The target was the spore coat protein YsxE from Paraliobacillus. Its binding site was a broad surface of helices, short strands and loops, mixing aromatic and polar side chains.

Target sequence: MIYKEVNGIDQLTQVLNQYGLKHFRAEKITSRLWKIYSQNGIFALKMSSLTPNTLNKWYDIYQLREKSQLSFILPVFRNLQGNIFTTYQSFIYYVMPWVDQQDSTQMNVSYKDFFGLLGKLHEITKQRHYVNLSLTEEQIKLNKLETEKKFSLLLDYIEQVEQKRYLSPFGLELCTQFHEIETIFHRLNNWYDNYLTDIKDEEIGYQSVCHGFATASHYVANADQGYLINWEHTHIGDPMTEIASFVYYQTATHDTDMSQITQAIPYYEKNYPLTNSQRSLLAIYLLQPDPYLQIIEQYFERKNKQIELIPSLLQDYRRLMAGLMIQEQQQVARDKMLENSQEQ

Starting 93-residue minibinder: GFSKEQQEAIIEAFKKLIKQWLKDQFGFDVDAFDPDEEDEDDASPGKPQRQFMLQEAQFFIMQVASQYPKEDLIALVRLGQEALKELAKIMLR

This is the structural model for those sequences.
């Protein structure tokens, strides 16, 4: 595909000329990211996924960085026209310093620092709002009913598997996992009750600036400083979904020791103290069975090859087991907060 | 309550509102979504992101419903949830 790759190289030259970088070597890291070697230094050039709808939110992050002195937001360079981005042939590009990571084999050590930075981000940008309790009660009632329907659907799938003369490899795995999945549904139902109790007492919900794609690959560190990169999905939202999303993404990595993630969550809480309703929301988000059930549905509808579905089932089971570990931690912390409030 | 025809119209209205909100909030275009091409380079939200977009949409539904008379609020939340379930069938593919 010489015409596409040649045009890509021409695009890099045109964009980098706007930064005054005329003599460089480019190493492609991904289809949207290049490492740029020049006499002026080593840079990261990103062909972003930004659209007109998301550009202003991205831009606001760099204004926030300046205003609030958030050094963990990796800076972007201004081009020769003074802009922090460059548009070329309908794509929006930006340039950053390249961060030489201290030791790429030590990614798991960075979880505590990563959660600490997220906590700082969410606390500095925290906004409070009053919760409509009657609407919240109705929504939780609906969610509990849907959870009951989902459990009934799971039981139907188990029965269908057990009726077969020979247990398929997928069916064997499903039956092996069933006891723990049953625990997931029980704990999820209890966490909905906890949330209603907590929010009726607290009456306040929270929003923060969320990174929007917080994964280990979007945290880079040298010996002195850790940085969050790839702010292209940033938005204001529920910070508990950001923690849950990180956990979910990490289950795609077979090397991740989920106990290291649970040990890192207190570092988030050090900078962003959680309320009991937030502990409940986090547990609810981590214990959602929908991705698990969708994999089973695909198996019975025969939309995907079984060889692809078994790894997916194992991966999502691992996600739910990480959720069980974290919700136990949150239950202990919630219980301690309730004991303390009983002193009246 | 709402008649069956009113309920269907309200569900379709919520689907439009939720789709526009997803585009405004996350840059995610449900109508352009192709699950067979979702694995590009951080350019498109992965399934974990889409799952939590759906979770946050529940708060958006409550926000929309809260703008209407008190006697309609619960029915609107229920119809908004039905719209969200229909979108989830697409988004979690």
């Amino acid at each position: 595909m010489i015409y596409k790759e040649v045009n890509g190289i021409d695009q890099l030259t045109q964009v980098l000329n706007q930064y005054g970088l005329k003599h460089f070597r480019a190493e492609k890291i991904t289809s949207r990211l290049w490492k740029i070697y020049s006499q002026n230094g080593i840079f990261a050039l990103k062909m972003s996924s930004l659209t007109p709808n998301t550009l202003n939110k991205w831009y606001d992050i760099y204004q926030l960085r300046e205003k609030s002195q958030l050094s963990f937001i990796l800076p972007v360079f201004r081009n020769l026209q003074g802009n922090i981005f460059t548009t070329y042939q309908s794509f929006i590009y930006y340039v950053m310093p390249w961060v030489d990571q201290q030791d790429s084999t030590q990614m798991n050590v960075s979880y505590k620092d990563f959660f600490g930075l997220l906590g700082k981000l969410h606390e500095i940008t925290k906004q409070r709002h009053y919760v409509n309790l009657s609407l919240t009660e109705e929504q939780i009632k609906l969610n509990k009913l849907e959870t009951e329907k989902k459990f009934s659907l799971l039981l139907d799938y188990i029965e269908q598997v057990e009726q077969k003369r020979y247990l398929s490899p997928f069916g064997l795995e499903l039956c092996t996992q069933f006891h723990e999945i049953e625990t997931i549904f029980h704990r999820l139902n209890n966490w909905y009750d906890n949330y209603l109790t907590d929010i009726k007492d607290e009456e306040i919900g929270y929003q923060s600036v969320c990174h929007g794609f917080a994964t280990a690959s979007h945290y880079v560190a040298n010996a002195d400083q850790g940085y969050l990169i790839n702010w292209e999905h940033t938005h204001i939202g529920d910070p508990m979904t950001e923690i849950a999303s990180f956990v979910y993404y990490q289950t795609a990595t077979h090397d991740t020791d989920m106990s290291q993630i649970t040990q890192a969550i207190p570092y988030y809480e050090k900078n962003y103290p959680l309320t009991n309703s937030q502990r409940s929301l986090l547990a609810i988000y981590l214990l959602q069975p929908d991705p698990y059930l969708q994999i089973i549905e695909q198996y019975f509808e025969r939309k995907n090859k079984q060889i692809e579905l078994i790894p997916s089932l194992l991966q999502d089971y691992r996600r739910l087991m990480a959720g069980l570990m974290i919700q136990e931690q949150q239950q202990v912390a919630r219980d301690k907060m309730l004991e303390n409030s009983q002193e009246q | 309550g709402f008649s069956k025809e009113q309920q269907e119209a309200i569900i379709e209205a919520f689907k439009k509102l939720i789709k526009q909100w997803l585009k405004d909030q996350f840059g995610f275009d449900v109508d352009a979504f192709d699950p067979d091409e979702e694995d590009e380079d951080d350019a498109s939200p992965g399934k974990p992101q889409r799952q939590f977009m759906l979770q946050e949409a529940q708060f958006f539904i409550m926000q929309v419903a809260s703008q209407y008379p008190k006697e309609d609020l619960i029915a609107l939340v229920r119809l908004g949830q039905e719209a969200l379930k229909e979108l989830a069938k697409i988004m979690l593919r």

All structures, and every verdict on binding, were computed rather than measured. Each design was made from the template, meaning the best sequence so far.

Glu56Asp shortened a helix 2 glutamate that lay against target Gly237 and hydrogen-bonded to Thr241 and the Asp238 backbone. The variant's predicted binding fell far below the template's. Aspartate kept the charge but lost both bonds, suggesting that reach mattered.

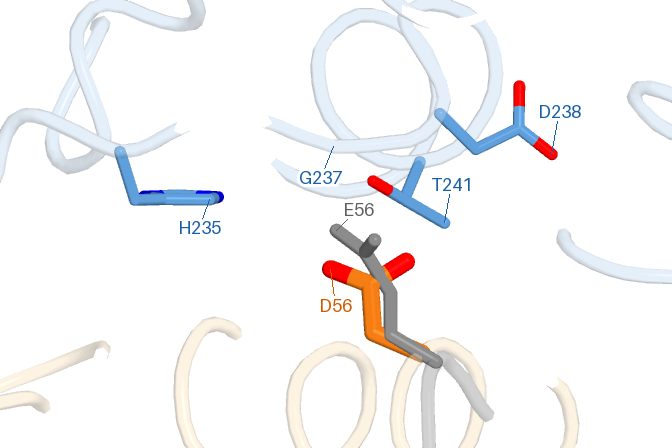
Glu56Asp near target Asp238 and Thr241, with the old side chain gray, the new one orange and target residues blue. Each close-up shows one of several predicted models, with close polar atoms joined by dashes; a bond that most other predictions lack is treated as absent in the text.

Gln51Phe replaced a helix 2 glutamine resting on target Tyr248 and Pro291. Once it was introduced, the modelled interaction strengthened, and this became the template. The ring also reached target Gln288 and Asp290, probably burying more surface.

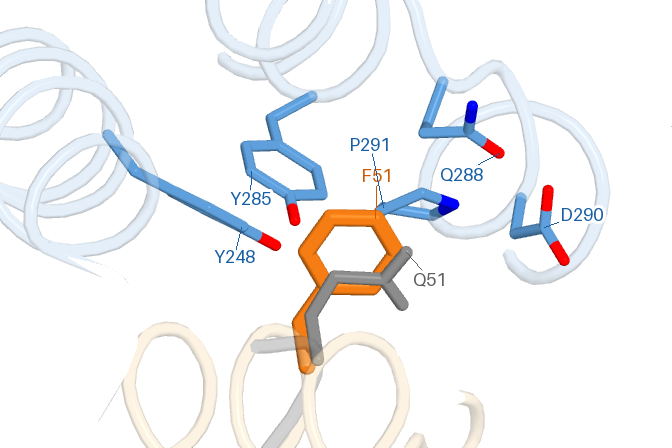
Gln51Phe near target Tyr248, Gln288, Asp290 and Pro291.

Glu56His returned to the glutamate bonded to target Asp238 and Thr241. With histidine, the target was expected to be held more weakly. The backbone bond survived but the Thr241 bond did not, so the ring seemed an incomplete substitute for a carboxylate.

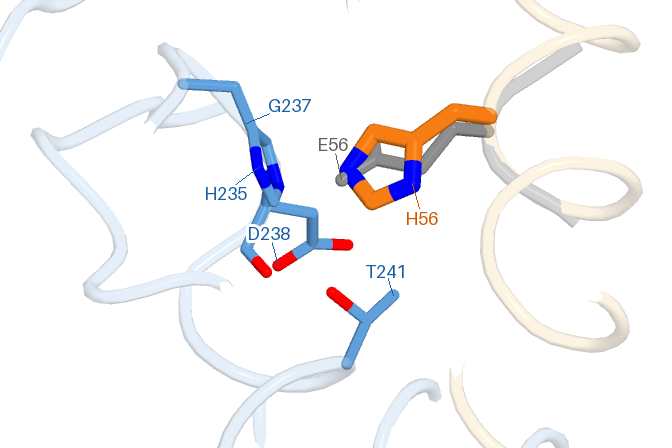
Glu56His beside target Asp238 and Thr241.

Asp41His/Leu92Lys changed a loop aspartate hydrogen-bonded to target Ser31 and a helix 3 leucine touching target Gln294. Predicted binding was diminished. Lys92 formed a salt bridge with target Asp290, but His41 lost the serine bonds, which may have outweighed it.

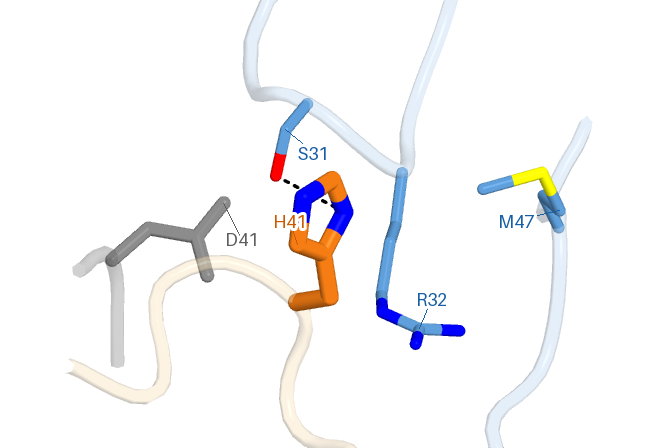
Asp41His near target Ser31 and Arg32, with the old binder laid onto the new pose.

Phe26Gln/Ser44Val replaced a helix 1 ring lying on target His235 and a loop serine grazing target Phe213. Computed binding badly underperformed the template's. Gln26 hydrogen-bonded to the histidine, while Val44 made no lasting contact. A polar bond was perhaps poor compensation for aromatic packing.

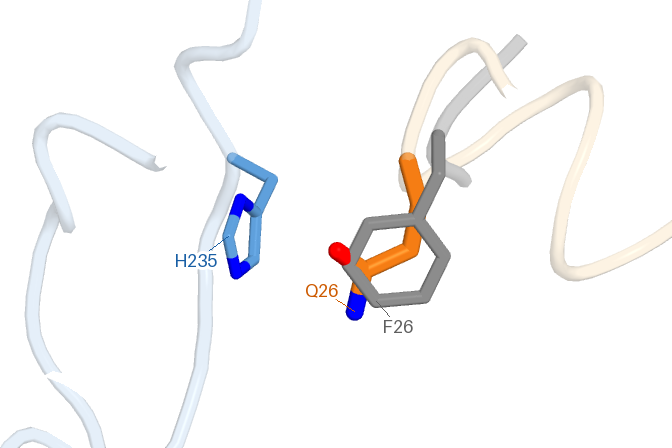
Phe26Gln beside target His235.

Glu56Asp was retried with Phe51 present, again shortening the link to target Asp238 and Thr241. The modelled interaction weakened. Aspartate only brushed those residues, again pointing to insufficient length.

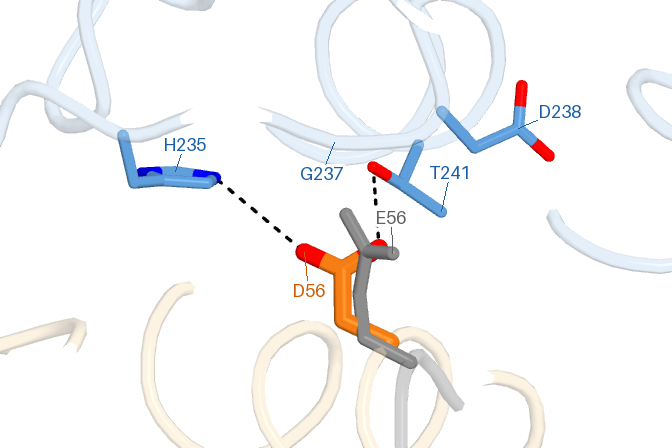
Glu56Asp near target His235, Asp238 and Thr241.

Ser44Glu/Phe51Arg altered the serine near target Phe213 and the ring spanning target Tyr248, Gln288, Asp290 and Pro291. The prediction was a looser hold. Glu44 stayed peripheral, and Arg51 retained only Tyr248 and Pro291. Like glutamine, arginine seemed to cover this patch less well than phenylalanine.

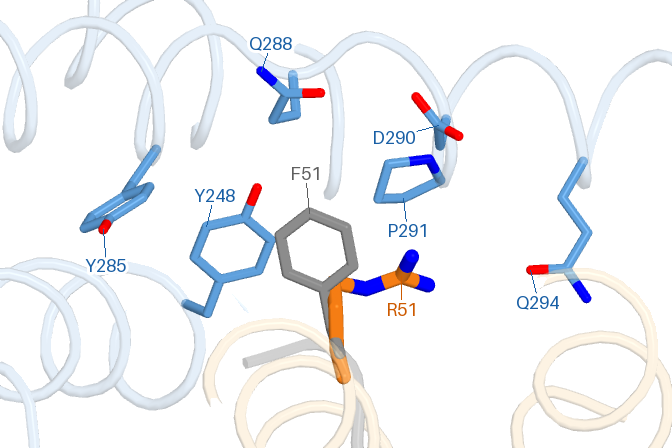
Phe51Arg near target Tyr248, Asp290 and Pro291.

Pro48Lys/Gln58Ser changed two helix 2 residues, a proline against target Tyr248 and Tyr249 and a glutamine bonded to target Gln139 and Asn143. Computed binding was sharply reduced. Lys48 still met both tyrosines, but Ser58 lost the bonds. Serine's short reach, the loss of proline's rigidity, or both could have been responsible.

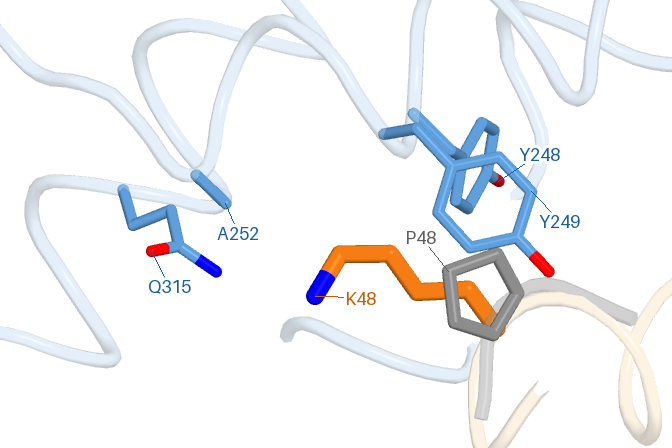
Pro48Lys beside target Tyr248 and Tyr249.

Gln25Phe/Lys47Arg replaced a helix 1 glutamine bonded to the target's Ile236 backbone and a helix 2 lysine skimming target Tyr248. Predicted binding trailed far behind the template's. Phe25 met target His235, and Arg47 bonded to target Tyr248 and Gln294. The Ile236 bond, which a phenyl ring cannot make, may have been worth more.

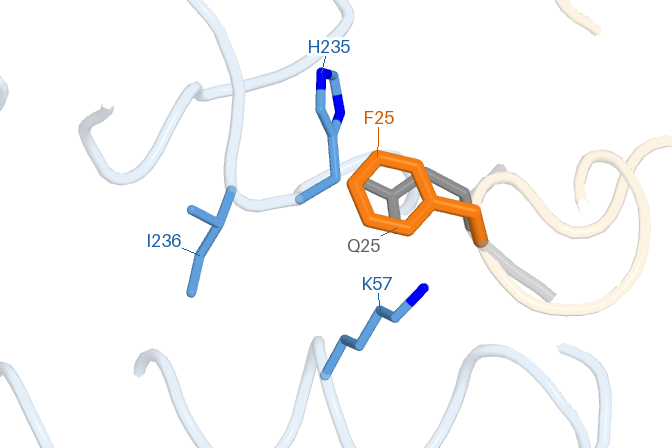
Gln25Phe near target Lys57, His235 and Ile236.

Ser44Asn/Lys47Arg changed two residues in marginal contact with target Phe213 and Tyr248, respectively. With both in place, the modelled interaction weakened. Asn44 remained marginal, while Arg47 bonded to target Tyr248 and the Pro291 backbone. Binder Pro45 and Glu56 lost some contacts, but no clear cause emerged.

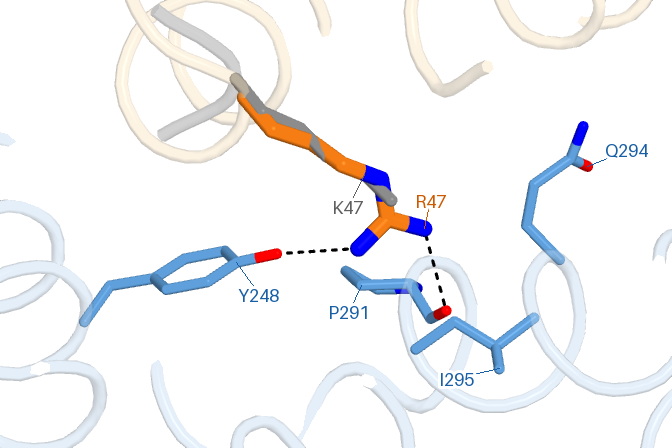
Lys47Arg near target Tyr248 and Pro291.

Phe26Leu/Gln81Glu swapped the ring on target His235 and a helix 3 glutamine loosely adjoining target Gln139, Leu142 and Asn143. The target was expected to be held far more weakly. The binder could not be placed reliably, so contacts offered no explanation, although both designs lacking Phe26 fared very poorly.

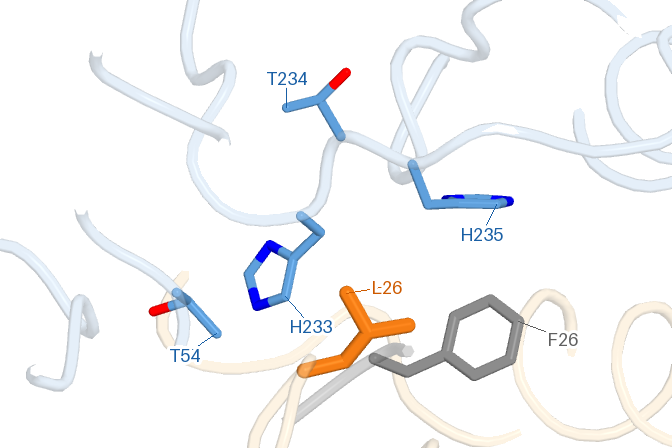
Phe26Leu with target Thr54, His233 and His235.

Lys23Asn/Gln55Phe changed a helix 1 lysine just reaching target Asn53 and a helix 2 glutamine against target Tyr285. Predicted binding was enhanced, and both mutations joined the template. Asn23 stayed peripheral, whereas Phe55 covered target Tyr285 and Gln288. Aromatic packing was a plausible reason, though neither mutation was tested alone.

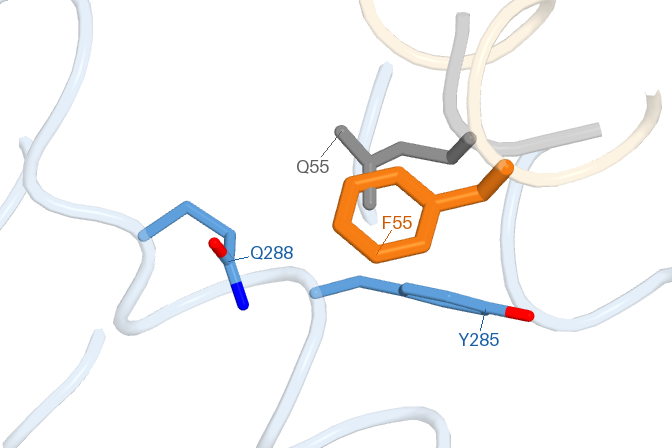
Gln55Phe beside target Tyr285 and Gln288.

Asp24Ala/Arg78Val replaced a helix 1 aspartate whose backbone bonded to target Lys57, and a helix 3 arginine that touched target Leu142 and salt-bridged Glu138. Computed binding roughly paralleled that of the template, which was retained. Ala24 kept the backbone bond and Val78 the leucine contact. Losing the salt bridge was perhaps offset by less repulsion from target Lys141.

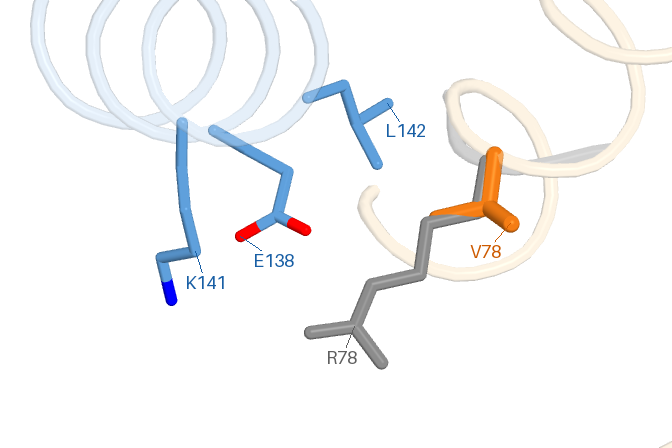
Arg78Val near target Glu138, Lys141 and Leu142.

Phe52Gln/Arg78Lys changed that same arginine and a helix 2 ring nestled among target Thr241, Ala244, Ser245, Tyr248 and Tyr285. The modelled interaction weakened greatly. Gln52 hydrogen-bonded to the threonine and serine but lost the alanine and both tyrosines, while Lys78 kept only target Leu142. Since valine had been tolerated at 78, the vacated pocket was the likelier cause.

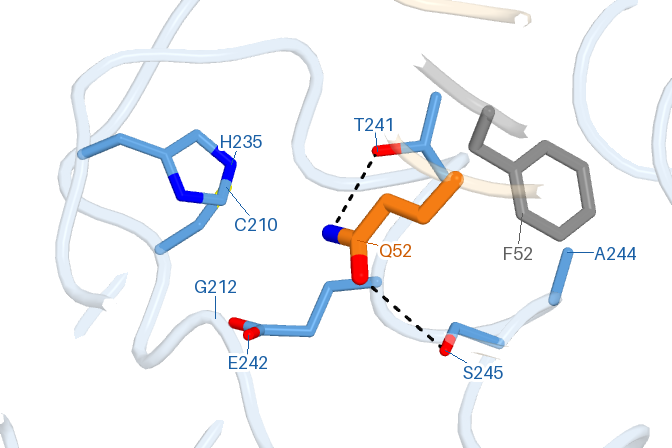
Phe52Gln near target Thr241, Ala244 and Ser245.

Leu73Gln/Gln81Asn altered helix 3, where the leucine touched target Leu135 and the glutamine now bonded to target Gln139 and touched Leu142. The target was predicted to be held more tightly, making this the template. Both new residues kept the same partners, so the contacts did not explain the gain.

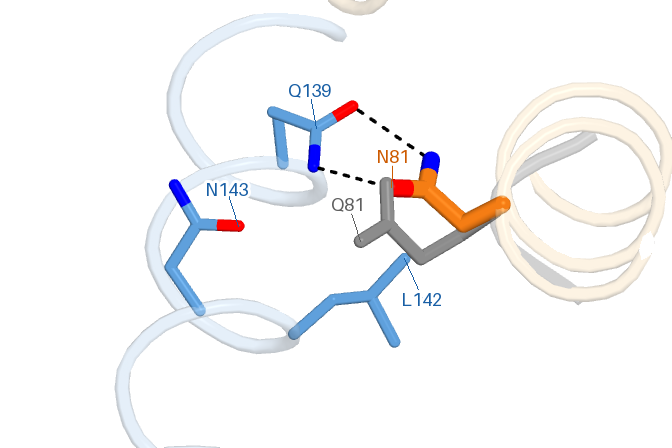
Gln81Asn beside target Gln139 and Leu142.

Met62Ile/Asn81Thr replaced a helix 2 methionine on target Leu135 and Thr136, and the asparagine bonded to target Gln139. Computed binding was essentially unaffected, and the template stood. Ile62 additionally reached target Asn132 and Gln139, and Thr81 preserved the hydrogen bond, so both apparently filled the existing roles.

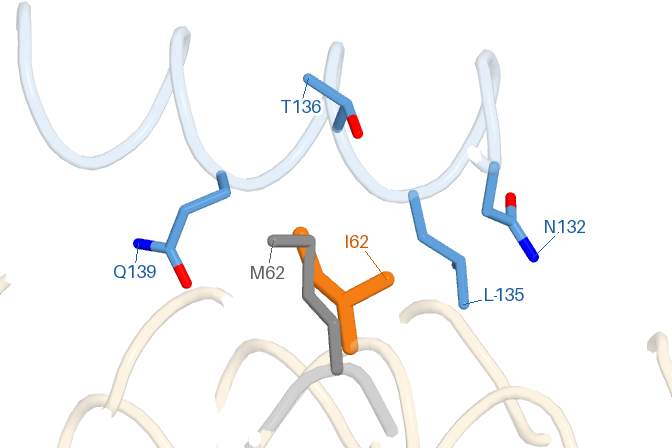
Met62Ile near target Asn132, Leu135, Thr136 and Gln139.

Ala43Thr/Ile74Gln changed a loop alanine contacting target Arg32 and Ser49, and a helix 3 isoleucine against target Glu138. Predicted binding about matched the template's, and the pair was not kept. Thr43 traded a backbone bond to the serine for packing, and Gln74 still met the glutamate, suggesting tolerant positions.

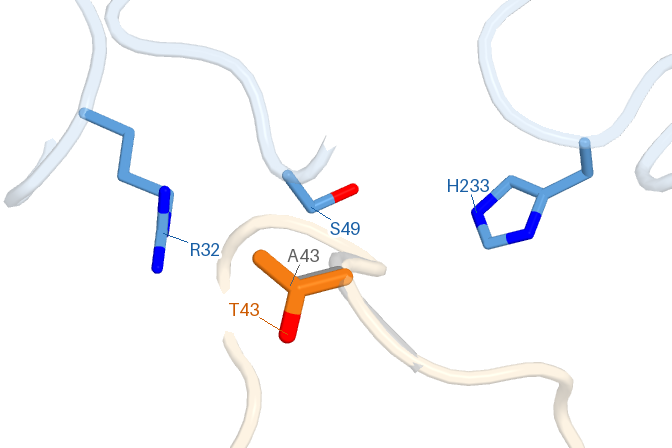
Ala43Thr beside target Arg32 and Ser49.

The best design overall was Lys23Asn/Gln51Phe/Gln55Phe/Leu73Gln/Gln81Asn, with a confidently modelled interface and predicted binding far better than the start's.

Final sequence: GFSKEQQEAIIEAFKKLIKQWLNDQFGFDVDAFDPDEEDEDDASPGKPQRFFMLFEAQFFIMQVASQYPKEDQIALVRLGNEALKELAKIMLR

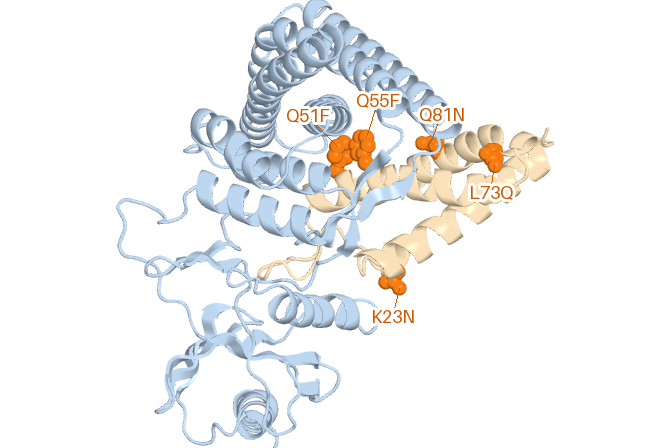
The final complex, with the target pale blue, the binder pale orange and side chains that differ from the start as orange spheres.

The predictions favored a binder centered on an aromatic helix 2, with Phe52 in the pocket by target Ala244, and Phe51 and Phe55 spread over target Tyr248, Tyr285 and Gln288. Alongside these, they favored a glutamate at 56, long enough to reach the target's Asp238 backbone. Only positions 51 and 56 were changed alone, so the other preferences were less certain.

Around that center, the better designs kept Phe26 on target His235, Pro48 against the target's tyrosines, and hydrogen-bonding glutamines at 25 and 58. Gln73 paired well with a small polar residue at 81, while binder positions 24, 43, 62, 74 and 78 allowed some variation. The predictions argued against aspartate or histidine at 56, against replacing the interface phenylalanines, and against counting on extra hydrogen bonds, which Gln26, Arg47 and Gln52 all made in designs that ranked lower.